User: The target is acetoacetate decarboxylase from Haloarculaceae.

Target sequence: MTDSITVSTGHTFELPVSLSATIAGAVFPADRAAVEQRLPAGIAPVGMRADSAAMTVLVVRYDRVGEETIPPYDEVGVLFPAVEAGTRTIPLLSLLRRAVSGYVETLPVTTEPARAFGVDIWGYPKLVADIDVTDEGKTRTATVRADGETLLSAAIQRPPTLPARLSGYNFTLKDDRLLREPTKLRGRVGAWPATSRASVSFGEHPIGRQLGAIDVGDRAILRLAADCTFTIGAGEPIID

Starting minibinder: MDKKYEKYLDSPEGAQELLVALILPGSDKISEDDREELEEAFAAAIDEYEKTGDKKKFKEDVRKIVEEIRRLL

Modelled complex:
Amino acid sequence: MTDSITVSTGHTFELPVSLSATIAGAVFPADRAAVEQRLPAGIAPVGMRADSAAMTVLVVRYDRVGEETIPPYDEVGVLFPAVEAGTRTIPLLSLLRRAVSGYVETLPVTTEPARAFGVDIWGYPKLVADIDVTDEGKTRTATVRADGETLLSAAIQRPPTLPARLSGYNFTLKDDRLLREPTKLRGRVGAWPATSRASVSFGEHPIGRQLGAIDVGDRAILRLAADCTFTIGAGEPIID
Amino acid sequence: MDKKYEKYLDSPEGAQELLVALILPGSDKISEDDREELEEAFAAAIDEYEKTGDKKKFKEDVRKIVEEIRRLL
């Protein structure tokens, strides 16, 4: 696509947009019925087993957005690994290949230009929040606060990374339409079975309470890391 | 080592996928200390491979990790 899109802050982007990112993440087991209640029609969760789901938490630092179109920002993502309804899956393998993608449930970000960028183009559910990200050794820690309340906290030890390229899709709702956005990660990526070195807790913010009601066990399934270029293409409707 | 795993050893990506797939279903049978040691062994194999390009050595390192996983399960 060569056409430009101007978002509500006046910034102009061309799709696909590339971002330079560092990511620490973890995938937690989640109750399938609870996740299904939060998904729009047309997509289905993916988990360790056919009767389970997962929740991915990503702590992302974006150091460059496009040609420095908007300032660097931090982001914490909560996603449910998912596929379009009717997709044949192999639970464990499908989860491993979709650990960093799926339905985007909430996406706190540190700046208004970042919020407008995601919301106006793709319908990503971004909100401006106070996010403190610290890196100590291999561990990335984040605390997200909004409206004077804690939304979530996470601590994730990054696993080993290796050169890789990953392609996937995110799903969002924009103007009550389910969109699918192609994504690519290129750079160094890692995934490893979790130890006790990944945790998330949800706070009293309304979004935190809603997510905390989903029973995600004490142990992550996977720890994730990336130092990469992240590229997002145009969203395509999958249900009219 | 089981010959069906050999194709995964041709790249670091394939090796990672194989090791995760072997560990994850039986992870309750492998102690946290052992899982950390397996992770460190794989990290060392990746680091050495990136420095040397020695694919034969990388494959041997991953085979040893696979055999250790099987022993622990």

All structures and binding effects here come from computation, not measurement.

In the binder's third helix, Glu39 touches the target's Pro160 and Trp192 and forms a salt bridge with its Arg223. Can E39Y out-bind the starting design?

Expert: No, it is predicted to fall short. Tyr39 keeps both nonpolar contacts, reaches the target's Pro159 and hydrogen-bonds to its Arg158 backbone, while the binder's Glu36 takes over the salt bridge. The ring may be too bulky here.

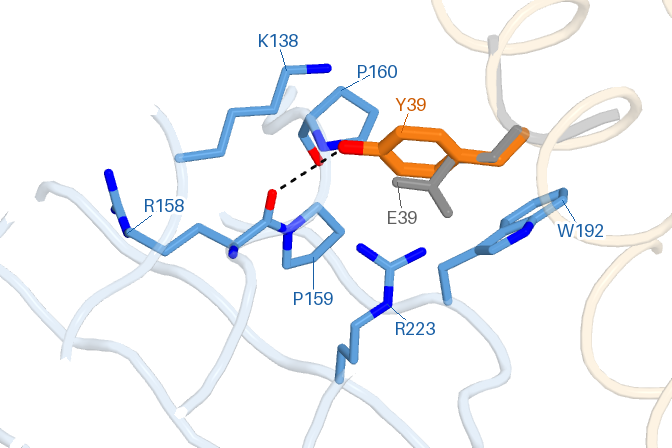
E39Y near the target's Pro160, Trp192 and Arg223, with the old side chain gray, the new one orange and target residues blue. Each close-up shows one of several predicted models, with close polar atoms joined by dashes; some don't hold up in repeat predictions, and the text doesn't count them.

User: The binder's Glu13 touches the target's Leu162 and Ala164, Gln16 hydrogen-bonds to the target's Ala191 backbone, and Glu32 to its Ser196. Would E13Y+Q16E+E32Q bind weaker or stronger?

Expert: Weaker, the predictions say. Tyr13 adds the target's Leu166 and Val189, and Glu16 keeps the backbone bond, but Gln32 loses Ser196. That loss may matter, though the three effects cannot be separated.

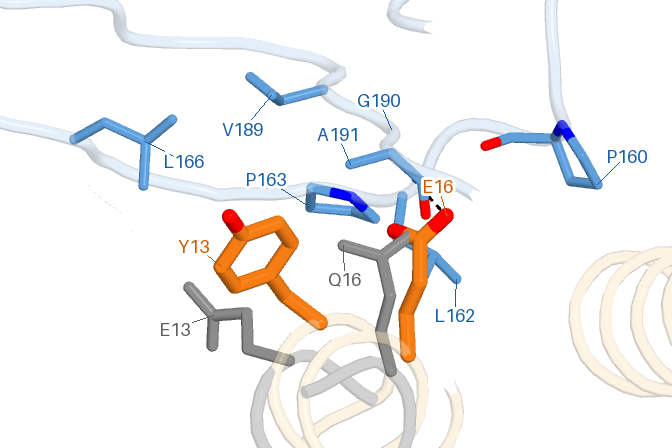
Q16E and E13Y near the target's Leu162, Leu166, Val189 and Ala191.

User: In the binder's second helix, Glu17 touches the target's Leu93 and pairs with its Arg97. True or false: E17F strengthens binding.

Expert: False; predicted binding is essentially unchanged. Phe17 trades both for the target's Leu96, so nonpolar contact may offset the lost salt bridge.

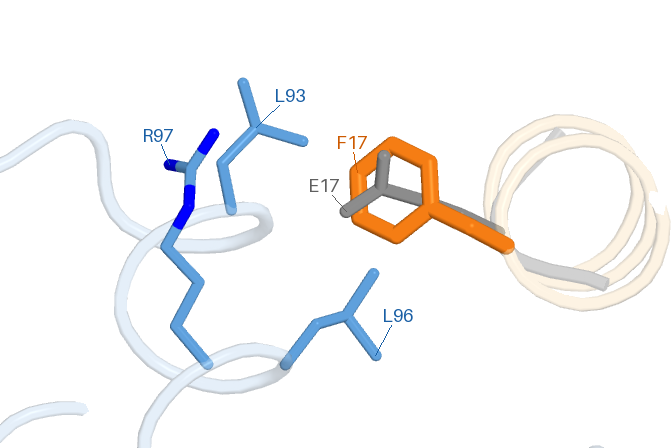
E17F beside the target's Leu93, Leu96 and Arg97.

User: The binder's Glu13 lies against the target's Leu162 and Ala164. Can E13L alone beat the starting design?

Expert: Yes, it is predicted to, and becomes the best design so far. Leu13 keeps both contacts and adds the target's Leu166. This greasy patch probably suits leucine better than a carboxylate, which is costly to pull out of water.

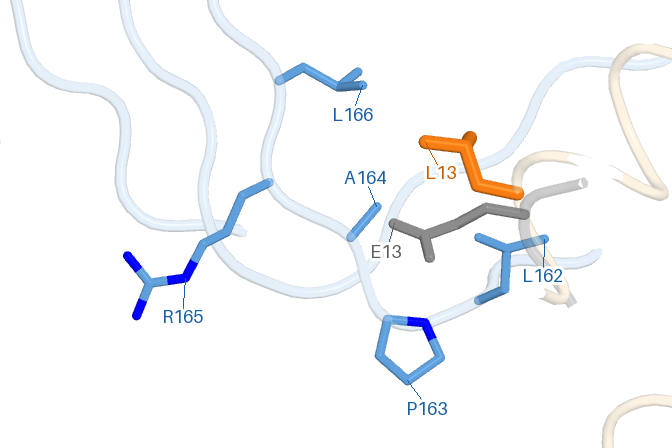
E13L against the target's Leu162, Ala164 and Leu166.

User: In the third helix, the binder's Glu36 pairs with the target's Arg197, and Ile46 touches its Leu162. Would E36R+I46M bind weaker or stronger than the best design so far?

Expert: Much weaker, by prediction. Met46 still meets Leu162, but Arg36 puts a positive charge beside Arg197, and several second-helix contacts disappear. Repulsion is the likely cause, though neither substitution is isolated.

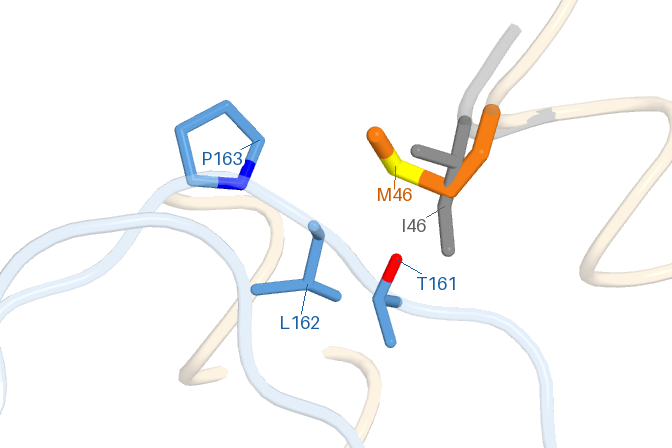
I46M near the target's Leu162 and Pro163.

User: True or false: E39S, replacing the binder's partner for the target's Arg223, strengthens binding.

Expert: False; computed binding stays about level, and Glu39 remains. Ser39 still touches the target's Pro160 and Trp192, and the binder gains hydrogen bonds nearby. The salt bridge looks dispensable, which suggests that tyrosine's problem is size.

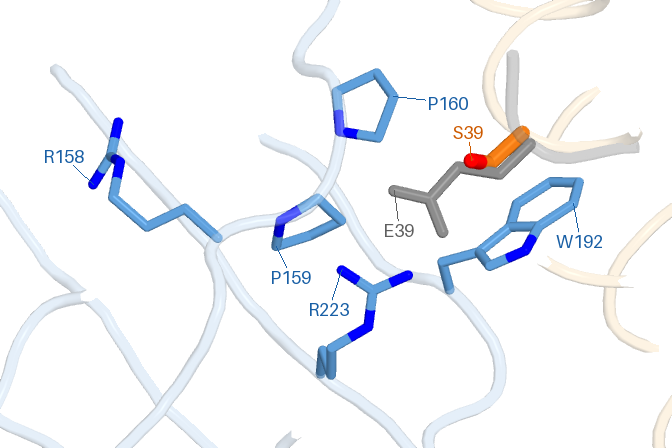
E39S near the target's Pro160, Trp192 and Arg223.

User: The binder's Leu13 covers the target's Leu162, Ala164 and Leu166. Can L13A out-bind the best design so far?

Expert: No, it falls short in the predictions. Ala13 only grazes Leu162. Leucine's advantage therefore seems to come from filling the patch, beyond simply removing a charge.

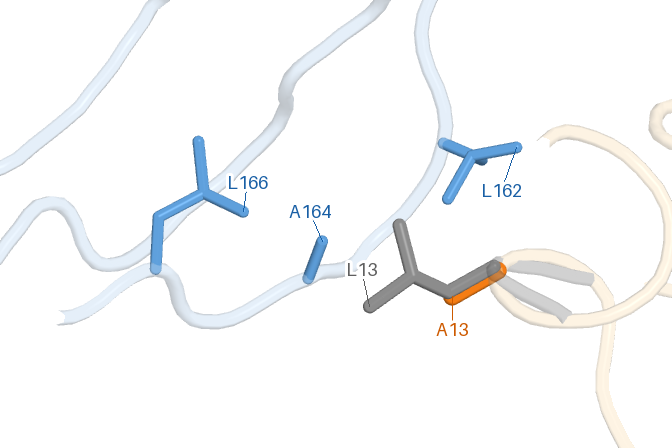
L13A with the target's Leu162, Ala164 and Leu166.

User: The binder's Pro12 touches the target's Leu162, and Val20 its Leu96, Trp192 and Pro193. The binder's loop residue Ser27 has no stable contact. Would P12Q+V20I+S27V bind weaker or stronger?

Expert: Stronger, as modelled, so all three carry forward. On the target, Gln12 adds Pro163, Ile20 adds Ala191 and Leu222, and Val27 reaches Thr195. Isoleucine's extra carbon plausibly fills the hydrophobic site better, but the credit belongs to the set.

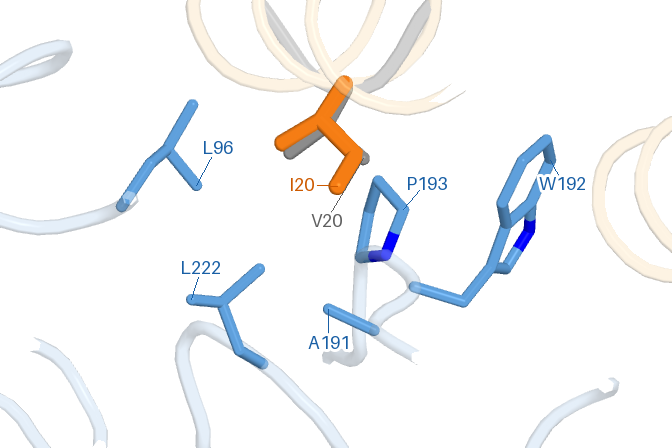
V20I among the target's Leu96, Ala191, Trp192, Pro193 and Leu222.

User: The binder's Asp33 has no lasting target contact, and Ile46 rests on the target's Leu162. True or false: D33E+I46L strengthens binding.

Expert: False; the prediction is essentially unchanged, and neither is kept. Glu33 stays off the target and Leu46 keeps Leu162, consistent with two conservative swaps.

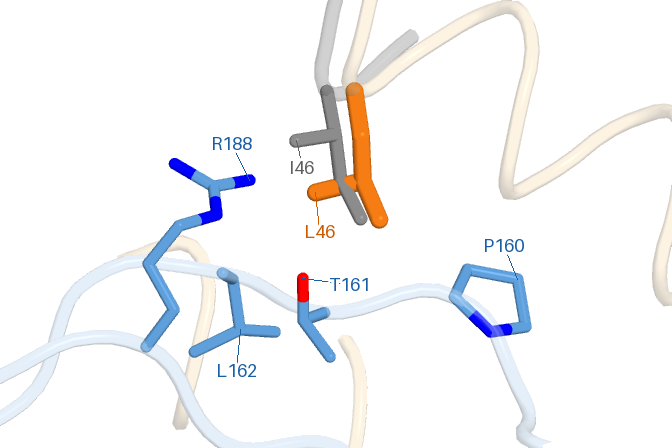
I46L near the target's Leu162 and Arg188.

User: Glu48, in the binder's third helix, makes no steady contact with the target. Can E48A out-bind the best design so far?

Expert: No, it is predicted to tie, so Glu48 stays. Ala48 makes no contact either, which probably explains the indifference.

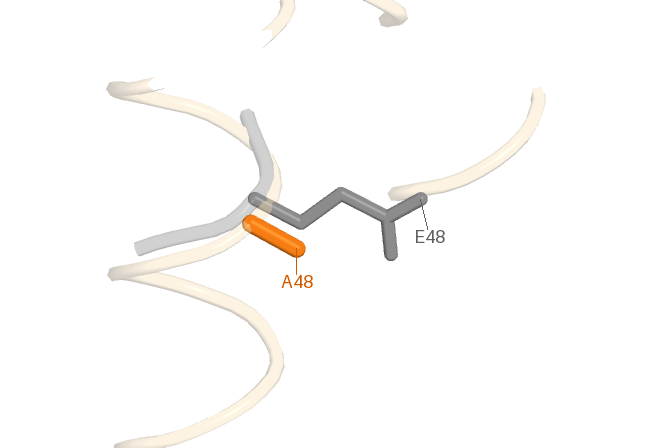
E48A, with no target residue close enough to be drawn.

User: The binder's Val27 touches the target's Thr195, while Glu39 and Glu50 pair with its Arg223 and Arg188. Would V27E+E39W+E50W bind weaker or stronger?

Expert: Far weaker, according to the predictions. Glu27 loses Thr195 and both salt bridges go, although Trp39 keeps the target's Pro160 and Trp192, and Trp50 finds its Pro163. Bulk at 39 may hurt again, but any of the three could contribute.

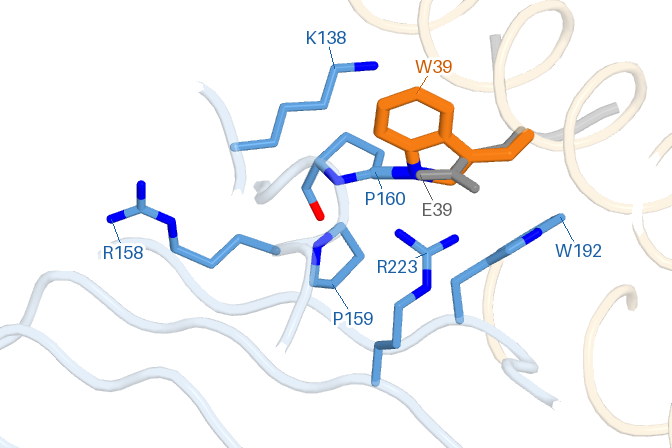
E39W near the target's Pro160, Trp192 and Arg223.

User: In the third helix, the binder's Arg35 hydrogen-bonds to the target's Thr195, and Lys51 has no stable contact. True or false: R35I+K51A strengthens binding.

Expert: True, predicted binding improves, giving a new best design so far. Ile35 lies against Thr195 and its backbone hydrogen-bonds to the target's Trp192, while the binder's Glu32 regains a bond to the target's Ser196 backbone. Ala51 stays off the target. Shedding positive charge near the target's Arg219 may help, though neither substitution is tested alone.

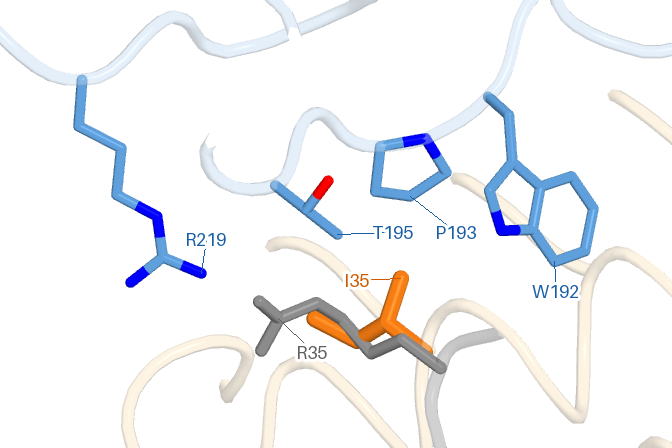
R35I near the target's Trp192, Thr195 and Arg219.

User: The binder's Glu39 pairs with the target's Arg223, and Phe42 lies across its Leu162 and Trp192. Can E39D+F42E out-bind the best design so far?

Expert: No, it is predicted to fall far short, with no reliable bound structure from which to read contacts. Since position 39 tolerates serine, the likelier cause is replacing a ring with a charge against two hydrophobic residues.

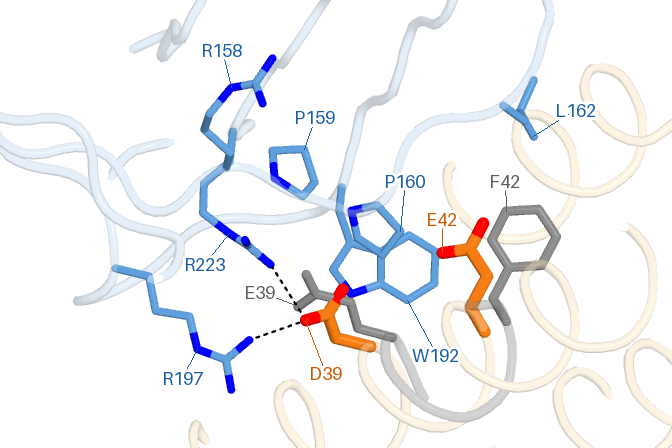
E39D and F42E with the target's Leu162, Trp192 and Arg223.

User: With the binder's Glu39 and Glu50 still paired to the target's Arg223 and Arg188, would E39P+E50I bind weaker or stronger?

Expert: Much weaker, most likely, going by the model. Pro39 keeps the target's Pro160 and Trp192, and Ile50 touches its Pro163, but neither can form a salt bridge. Proline lacks the backbone NH a helix needs and may distort this one; losing Glu50 could also count.

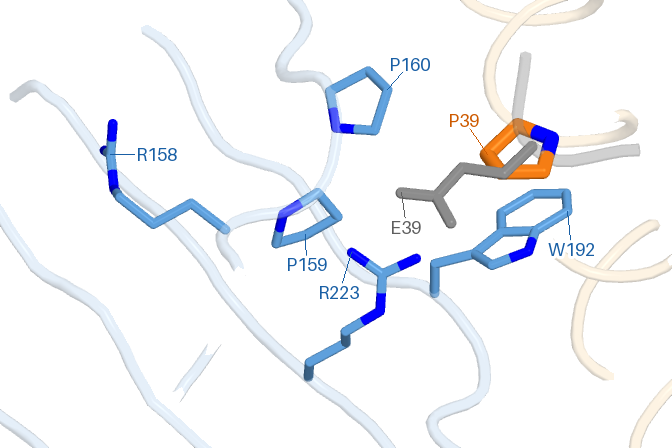
E39P near the target's Pro160, Trp192 and Arg223.

User: On the second helix, the binder's Leu13 touches the target's Leu162 and Ala164, Leu19 its Trp192, and Leu24 its Met48, Leu92, Pro193 and Ile221. True or false: L13M+L19Q+L24R strengthens binding.

Expert: False; predicted binding gets far weaker, and the binder shifts position. Met13 loses contact, Gln19 moves to the target's Leu96, and Arg24 only brushes Leu92. Polar side chains on this hydrophobic face probably dislodge the helix, though no single substitution can be blamed.

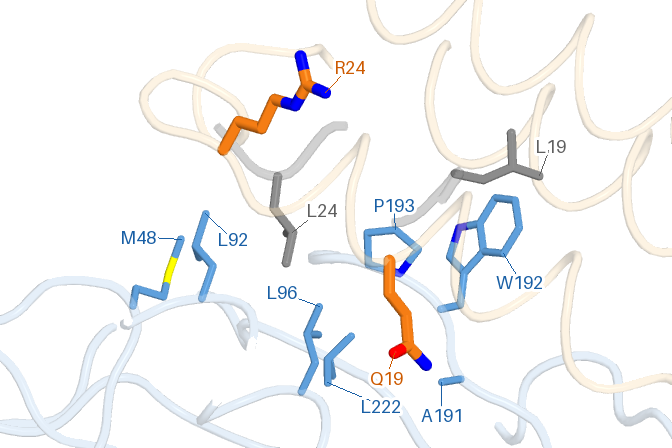
L24R and L19Q near the target's Met48, Leu92, Leu96 and Trp192.

User: The binder's Leu24 sits in that same pocket. Can L24M out-bind the best design so far?

Expert: No, the prediction is a tie, and Leu24 stays. Met24 loses the target's Ile221 but keeps its Met48, Leu92 and Pro193, so a similarly sized nonpolar residue seems sufficient.

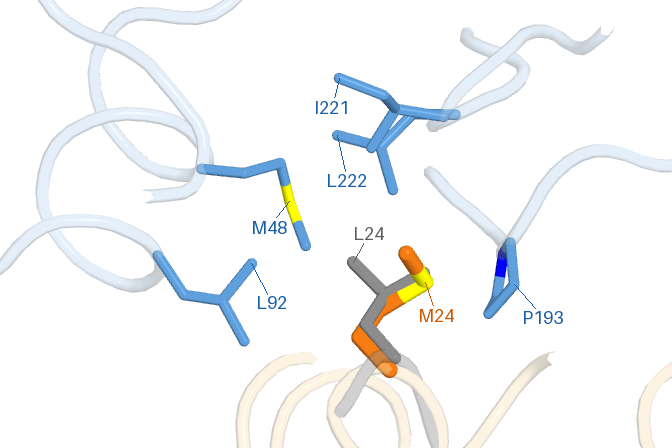
L24M among the target's Met48, Leu92, Pro193 and Ile221.

User: The binder's Gln12 touches the target's Leu162 and Pro163. Would Q12H bind weaker or stronger?

Expert: Weaker, by prediction. His12 keeps only Leu162, perhaps because its rigid ring cannot follow the surface as glutamine does.

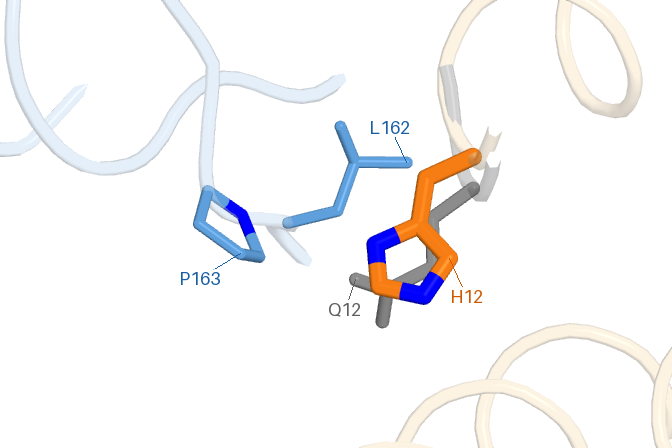
Q12H beside the target's Leu162 and Pro163.

User: Which candidate is best overall, and what does this target want?

Expert: The best carries P12Q+E13L+V20I+S27V+R35I+K51A. It is predicted to bind far better than the start, with a confidently modelled interface.

Final sequence: MDKKYEKYLDSQLGAQELLIALILPGVDKISEDDIEELEEAFAAAIDEYEATGDKKKFKEDVRKIVEEIRRLL

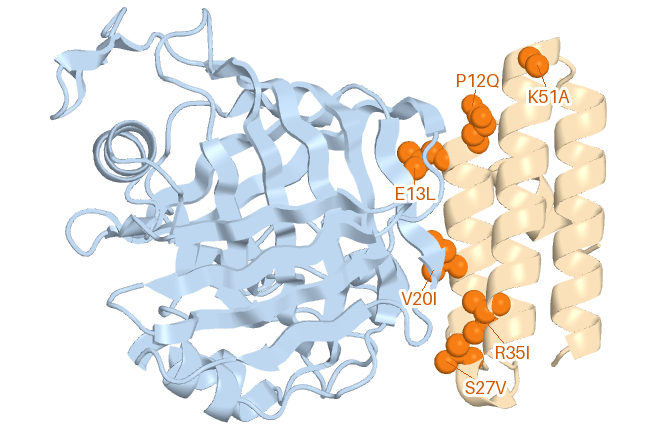
The whole final complex, with the target pale blue, the binder pale orange and side chains that differ from the start as orange spheres.

The predictions favor two helices covering the target's Leu162, Trp192, Pro193 and nearby leucines with nonpolar side chains: the binder's Leu13, Leu19, Ile20, Ile23, Leu24, Phe42 and Ile46. Leucine at 13 has the clearest support, beating both glutamate and alanine. Methionine is tolerated at 24 and leucine at 46. Glutamine beats histidine at 12, and Ile20 and Ile35 each arrive within a successful combination.

Around that core, the binder's Gln16 and Glu32 hydrogen-bond to the target's backbone, and glutamates 17, 36, 39 and 50 meet its arginines, although those at 17 and 39 are individually replaceable.

The predictions disfavor a short side chain at binder position 13 and a large ring at 39. Judging only from combined substitutions, they also disfavor polar or charged residues at 19, 24 and 42, positive charge at 36, proline at 39 and loss of the acid at 50.